Interviewer: The target is antibiotic biosynthesis monooxygenase from Mycolicibacterium bacteremicum: MSVTVLLELRFQPDAVDRAREVMGRALTDTRAFAGNVVTDVLIDEDDETHWIIYEVWESVDHDEAYRAFRAGEGKLTDLPPLLAAPPNKTRYTTSDV

The starting nanobody, numbered sequentially along its chain, is: QVQLQESGGGLVQPGGSLRLSCTASESIFSLNYMGWYRQISGKERELVARIWLFFGFLDYSDSVKGRFTITRDNTKNTVYLQMNSLKRGDTAVYYCNAQRLRGGGNEEIWGQGTQVTVSS

Computed backbone of the complex, before any changes:
Amino acid sequence: MSVTVLLELRFQPDAVDRAREVMGRALTDTRAFAGNVVTDVLIDEDDETHWIIYEVWESVDHDEAYRAFRAGEGKLTDLPPLLAAPPNKTRYTTSDV
Amino acid sequence: QVQLQESGGGLVQPGGSLRLSCTASESIFSLNYMGWYRQISGKERELVARIWLFFGFLDYSDSVKGRFTITRDNTKNTVYLQMNSLKRGDTAVYYCNAQRLRGGGNEEIWGQGTQVTVSS
């Protein structure tokens, strides 16, 4: 069953340009990862430091395999210094309603 | 339903060390964070240490910074709390805590607690 992930990121005020660069490279890998259906960057109209990464995965197992990749071999060492707060992740099942 | 199993509590002398572990019944990647709270007798439960799913962000209460270290083993769905230089004031029930990923709201999960007693 496919799942949708919302990953909320809050960048430091002076880090937005760098965030675009780092995330652009990182999300290329995300979009190519097994089971990724779509990955979009949503930027708050009122606050350019506030992003939601919208991701759809074919299953929970695909999402979790991707997270395991990022916890190890695919670790993003350039991203944490740009963040003002820990990312917040939520996950939903997808409905045909 | 995610269940948390703690172990590693016990009796130790001041200046001693203990290592707590907490294992989740499901993948750690289904959780937003894991960590520990403690309840000192007669007080409210308080955060001790927490590790976030992404990027290893860490929260420590000021009272334990430099003495306690939280780490995780993703292959075992386990987090560890290394408690060094223990003081009598660290005596408490330590509860493993996690936040399960849910749409529309968080779900806090608690272990049953493990007693840590620092006494000579």

Designer: All structures and binding effects here are computed, and only experiments could confirm them.

Interviewer: What happens with L101K and E107Y in the nanobody's CDR3?

Designer: Predicted affinity falls, so the starting design remains the template, our best so far. L101 rests against target K89, whereas the lysine lies against T90, and position 107 makes no lasting contact either way. Binder N32 loses its hydrogen bond to target N88, and binder G103 its backbone bond to target R91, which may explain the decline.

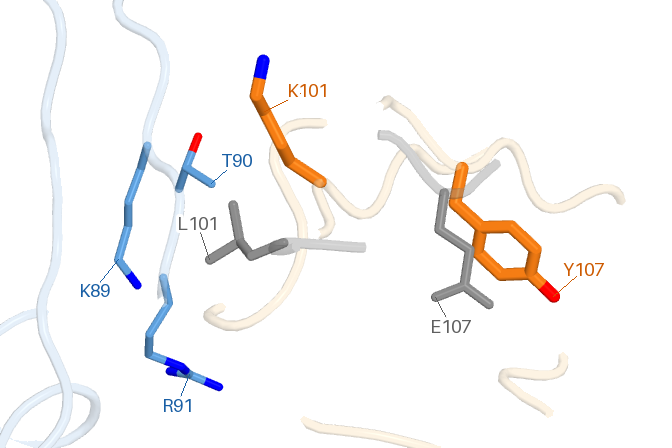
L101K and E107Y near target K89, T90 and R91, with old side chains gray, new ones orange and target residues blue. In every panel, a dashed line is a polar contact in that particular model; some don't hold up in repeat predictions, and the text doesn't count them.

Interviewer: What about F29S, F55D and G103R, one in each CDR?

Designer: The calculation strongly disfavors this variant and cannot place it reliably. In the template, F29 lies on a target helix at E64, R67, A68 and A71, while F55 meets target L76, L79, P80, L83 and P87. Small polar replacements probably cover these surfaces poorly, though G103R could also contribute.

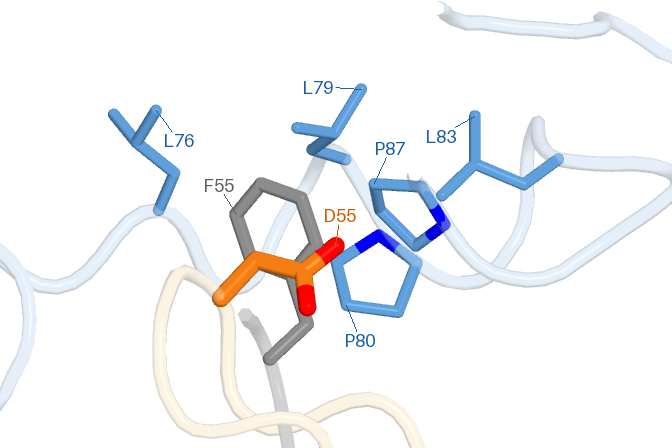
F55D beside target L76, L79, P80, L83 and P87.

Interviewer: And S30N alone, in CDR1?

Designer: Predicted affinity is lower, and the binding geometry becomes uncertain. The serine only grazes target E64 and R91, so its contacts don't explain the loss.

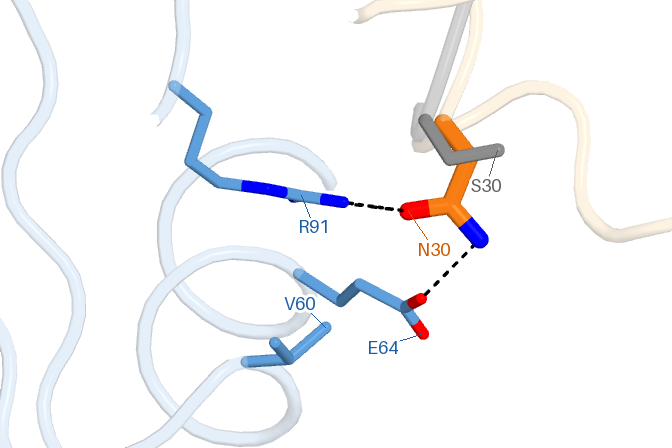
S30N near target V60, E64 and R91.

Interviewer: Suppose F29L comes with F54Y and F57L in CDR2?

Designer: That is expected to be a much weaker binder, with no dependable pose. The template's F54 touches target L7, R67, P87 and K89, and its F57 covers target P80, L83, P86 and P87. Leucines lack the flat rings, and tyrosine adds a hydroxyl needing a partner, but these effects can't be separated.

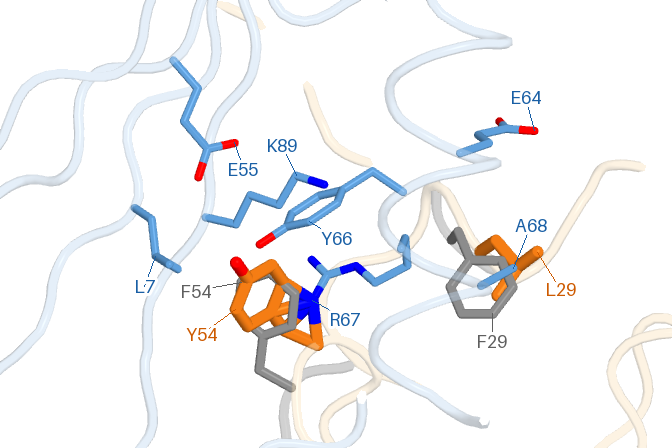
F54Y and F29L with target residues including L7, E64, R67 and K89.

Interviewer: How do S30L, F57N and G103N fare?

Designer: Predicted affinity drops sharply, and the model settles on no clear arrangement. Asparagine seems a poor match for the nonpolar patch under F57. The variant also enlarges S30 and the glycine whose backbone bonds to target R91, so the cause stays open.

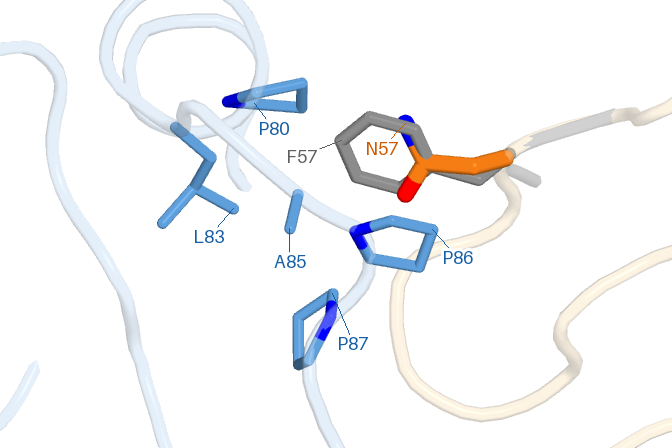
F57N laid onto the earlier design's pose, by target P80, L83, P86 and P87.

Interviewer: What do L101Y and R102T do in CDR3?

Designer: Predicted affinity is essentially unchanged, and the template stays. The tyrosine extends leucine's contact with target K89 to T90 and R91, hydrogen-bonds to D63 and R91, and pairs backbones with R91. Position 102 remains peripheral. Binder N106 gains a bond to target N88, while binder F55 leaves target L83. A richer set of contacts need not bring a gain.

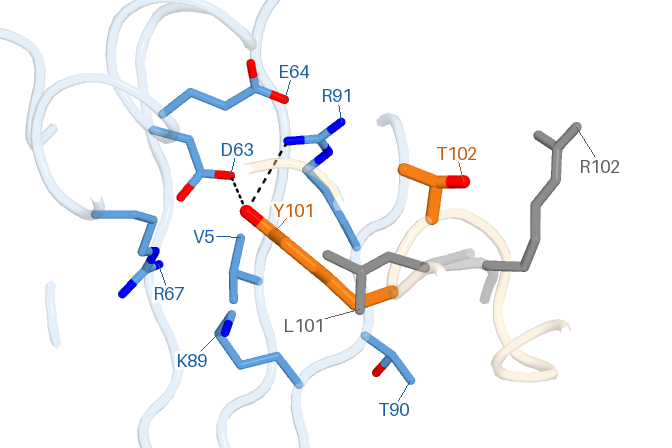
L101Y and R102T near target D63, K89, T90 and R91.

Interviewer: And F29S paired with F55T?

Designer: This is heavily disfavored by the calculation, with no trustworthy pose. Both rings give way to small hydroxyl-bearing side chains, one at the target helix and one at the leucine and proline patch. Either swap could be responsible.

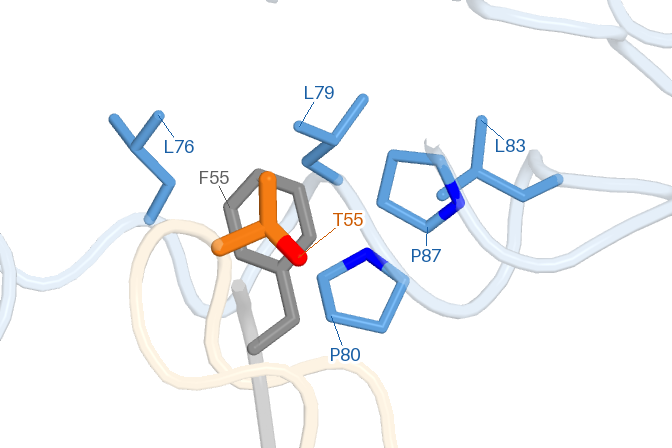
F55T beside target L76, L79, P80, L83 and P87.

Interviewer: What about L53V in CDR2?

Designer: Predicted affinity holds about level, so we keep the template. Leucine only brushes target K89, and the shorter valine has no persistent contact. That touch appears dispensable.

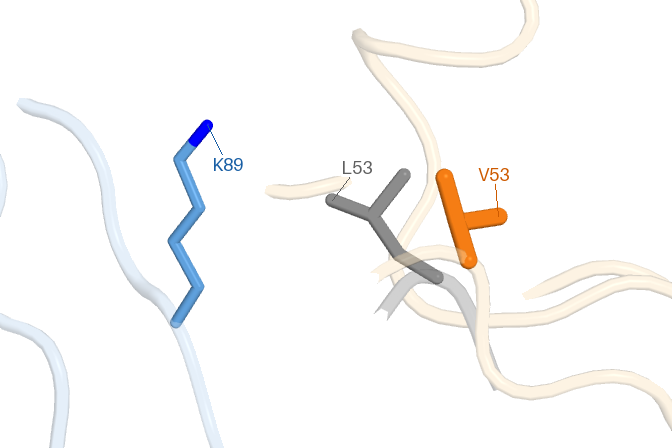
L53V near target K89.

Interviewer: How about S30K, W52L and G104I together?

Designer: The variant is expected to bind far more weakly, and its placement is unresolved. In the template, W52 rests on target P86, and the G104 backbone bonds to target Y92. Aromatic rings suit proline's surface, and branched isoleucine restricts a backbone that glycine leaves flexible. Both are plausible costs, with S30K another unknown.

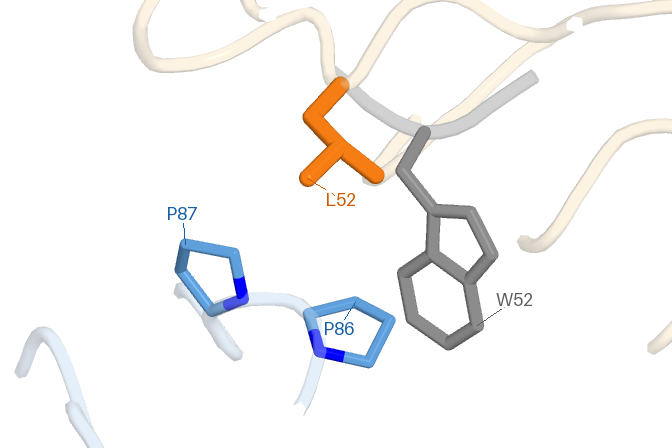
W52L by target P86 and P87.

Interviewer: What comes of L53I with R100Q in CDR3?

Designer: Predicted affinity rises, and this becomes the template. Position 53 trades a faint touch on target K89 for one on R67, while position 100 has no stable contact before or after. The contacts offer little explanation. Removing a positive charge near a lysine- and arginine-bearing surface might help, but neither swap is isolated.

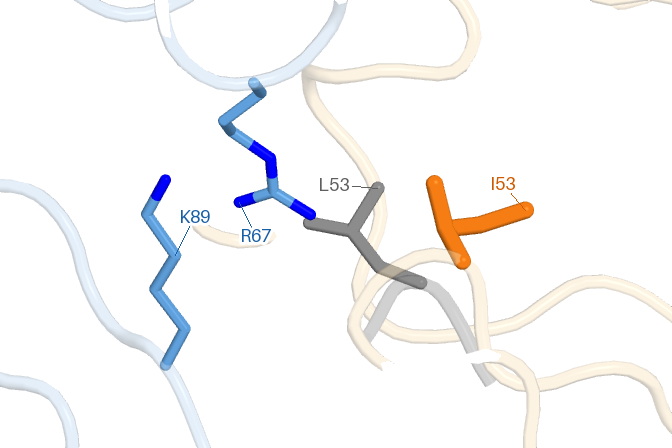
L53I near target R67 and K89.

Interviewer: On that template, what do F29L and G103L do?

Designer: Predicted affinity is far lower, with no convincing pose. F29 had covered the target helix and bonded through its backbone to R67, while G103 paired with the backbone of target R91. Leucine may be too little at the first site or too much at the second.

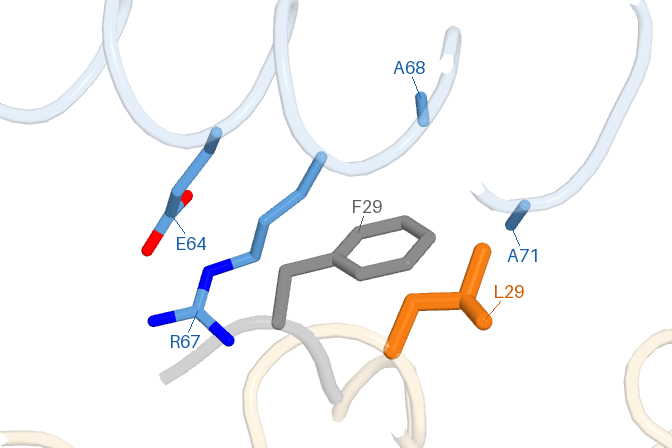
F29L against target E64, R67, A68 and A71.

Interviewer: And F55A by itself?

Designer: The calculation favors it, so it joins the template. The phenylalanine had been touching target L7, L79 and P87. Alanine keeps only P87, and binder F57 gains contact with target A85. Perhaps less bulk lets CDR2 settle better. Since this ring is unnecessary here, F29S looks more suspect in the earlier variants that changed both positions.

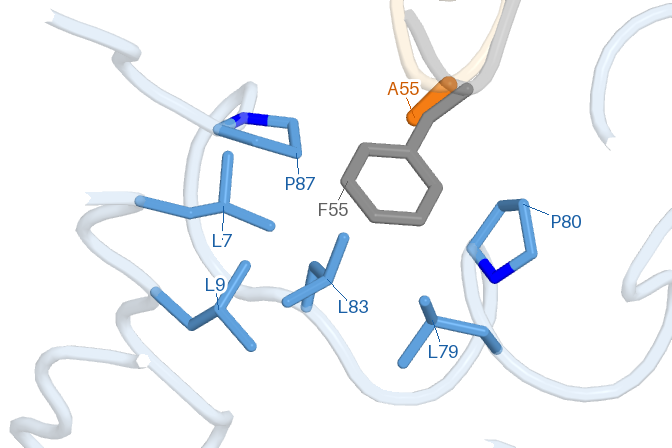
F55A with target residues including L7, L79 and P87.

Interviewer: What follows from A55D, G104R and N106E?

Designer: Predicted affinity falls steeply. Aspartate still touches target P87, but puts a charge against a nonpolar ring. R104 only skims target T90 and Y92, much as glycine skimmed Y92. E106 loses asparagine's hydrogen bonds to target N88 and the K89 backbone. Binder F54 gains target L7 and P87, but binder F57 lets go of L83 and A85. The cost may be shared.

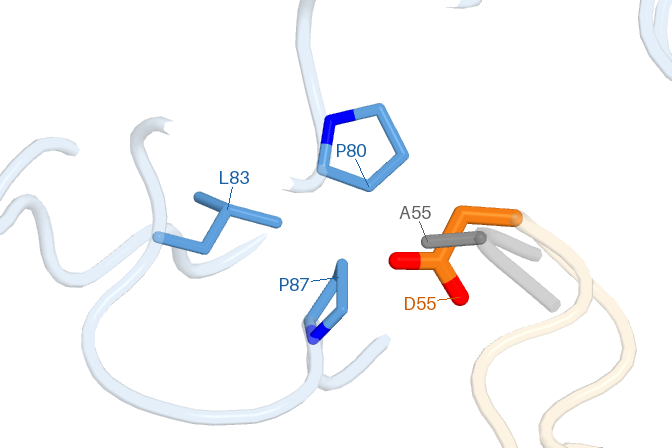
A55D near target P80, L83 and P87.

Interviewer: What about S27Y in CDR1 with F57L?

Designer: A much weaker binder is expected, and the pose is in doubt. S27 hardly reaches target E64, whereas F57 spreads over target L83, A85, P86 and P87. Leucine may not cover that patch as a ring does, though the bulky new tyrosine could also interfere.

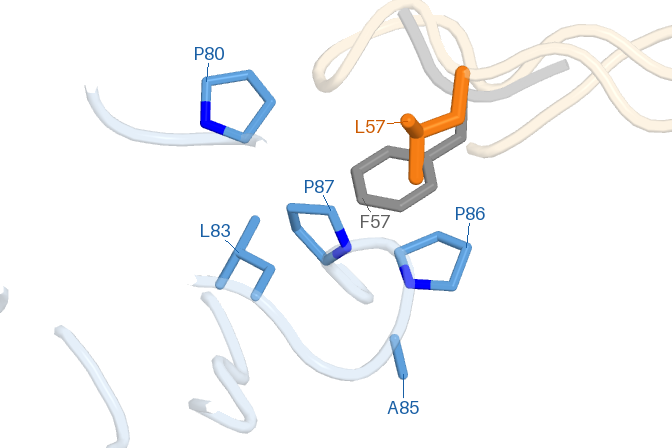
F57L laid onto the earlier design's pose, by target L83, A85, P86 and P87.

Interviewer: How does L58T in CDR2 do with L101K and E107Y?

Designer: Predicted affinity is higher, and all three enter the template. L101 lay against target K89 and R91. The lysine hydrogen-bonds to N88, rests on T90 and pairs backbones with R91. Binder G103 also pairs with R91, binder F29 gains a backbone bond to K89, and binder N32 meets N88. Positions 58 and 107 stay clear of the target. L101K and E107Y were disfavored on the starting design, so their effect seems to depend on L58T or the swaps adopted since.

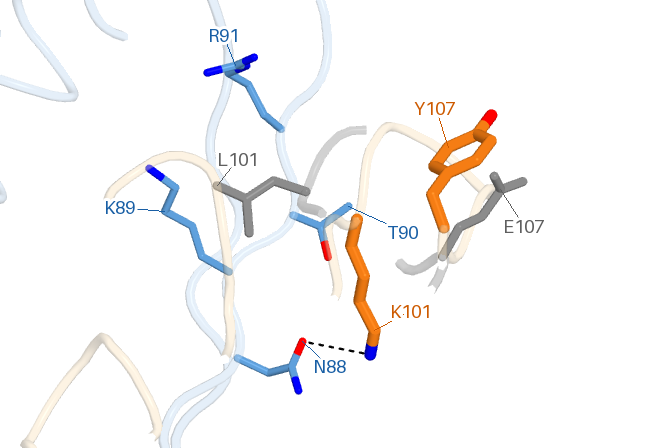
L101K and E107Y near target N88, K89, T90 and R91.

Interviewer: And N32I, F57Y and Q99Y, across the three CDRs?

Designer: The calculation disfavors them by a wide margin and yields no reliable complex. N32 had touched target N88 and K89 and bonded to the K89 backbone, which isoleucine's side chain cannot do. F57Y brings a hydroxyl to a nonpolar patch, and Q99Y adds bulk where glutamine just reaches target N88. Any of these might matter.

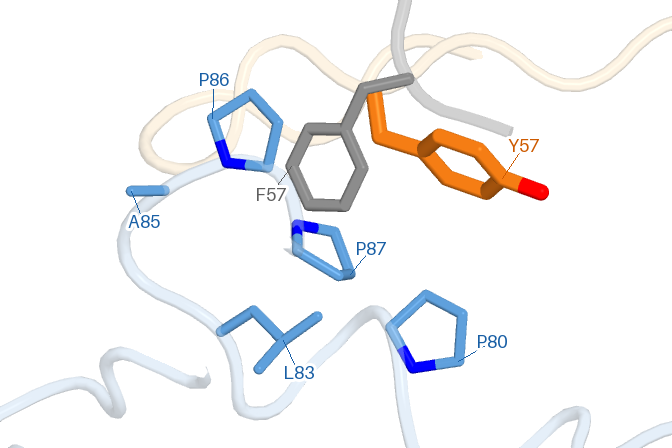
F57Y by target P80, L83, A85 and P86.

Interviewer: What if K101L alone restores the leucine?

Designer: Predicted affinity falls, so lysine stays. Leucine touches target N88, K89 and T90 and keeps the backbone pairing with R91, but the hydrogen bond to N88 is gone. This single swap supports lysine in the current template, probably because of that bond.

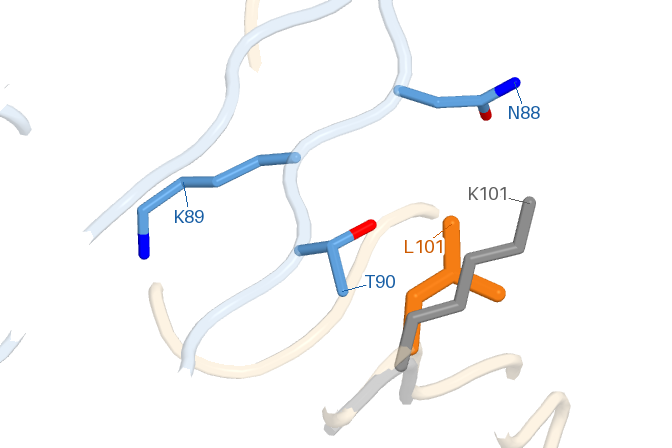
K101L beside target N88, K89 and T90.

Interviewer: What about F29W with G104N?

Designer: This variant is expected to be a weaker binder. Tryptophan keeps phenylalanine's contacts on the target helix and its backbone bond to K89, and position 104 still only brushes target Y92. Binder S27 even gains a bond to target E64, and binder F57 reaches target P87. The contacts don't account for the decline.

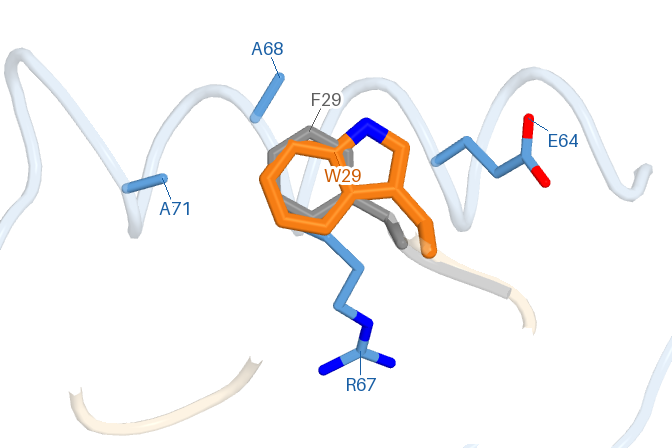
F29W against target E64, R67, A68 and A71.

Interviewer: And W52Y with F57L?

Designer: Predicted affinity is much lower, and no pose is well supported. Both swaps shrink side chains that meet target P86, with F57 also covering P80, L83 and A85. Less coverage of this patch is a likely cause, though neither swap is tested alone.

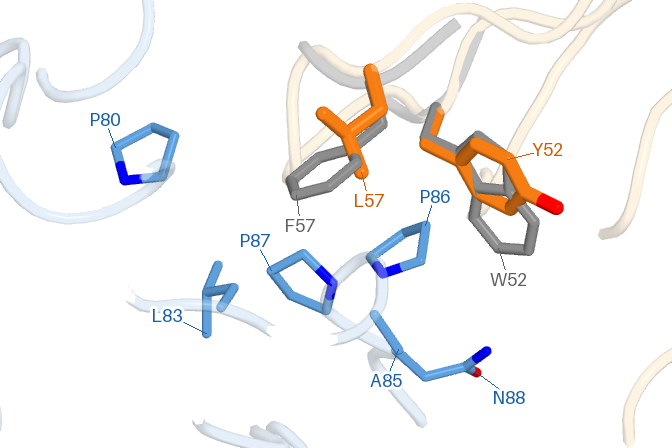
F57L and W52Y laid onto the earlier design's pose, near target P80, L83, A85 and P86.

Interviewer: Which design comes out best overall?

Designer: The template carrying L53I, F55A, L58T, R100Q, L101K and E107Y. Its predicted affinity is far higher than the starting design's, and its interface is modelled with confidence.

Its sequence is: QVQLQESGGGLVQPGGSLRLSCTASESIFSLNYMGWYRQISGKERELVARIWIFAGFTDYSDSVKGRFTITRDNTKNTVYLQMNSLKRGDTAVYYCNAQQKRGGGNYEIWGQGTQVTVSS

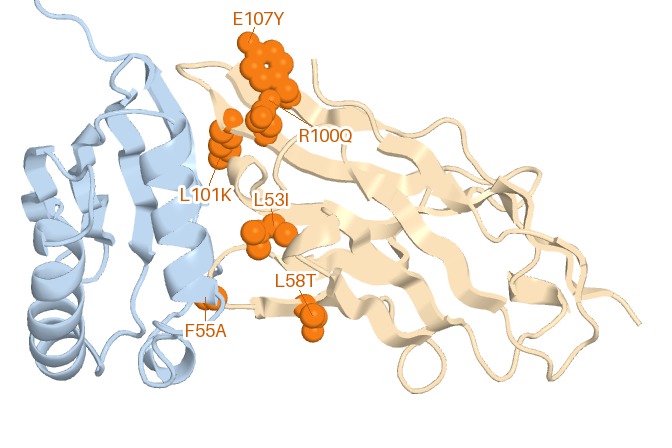
The whole final complex, with the target pale blue, the binder pale orange and side chains that differ from the start as orange spheres.

Interviewer: So what does this target want from a binder?

Designer: The predictions favor aromatic cover on the helix and the proline-rich loop. Binder F29 lies over target E64, R67, A68 and A71, and binder F54 meets R67 and K89. Binder W52 and F57 share target P86, with F57 extending to P80, L83 and A85. Every variant replacing one of these rings is disfavored, although always in company with other swaps. At binder position 55, beside target P87, small nonpolar alanine is preferred to phenylalanine.

Along the target strand from N88 to Y92, the predictions favor hydrogen bonding. Binder N32 reaches the K89 backbone, binder K101 bonds to N88, and the backbones of K101 and G103 pair with R91, with G103 also bonding to Y92. Lysine's advantage at 101 is seen only in the later template.

The calculations argue against shrinking the retained rings or putting polar groups on the leucine and proline patch. They also suggest keeping binder S30 and, more tentatively, the glycines at 103 and 104.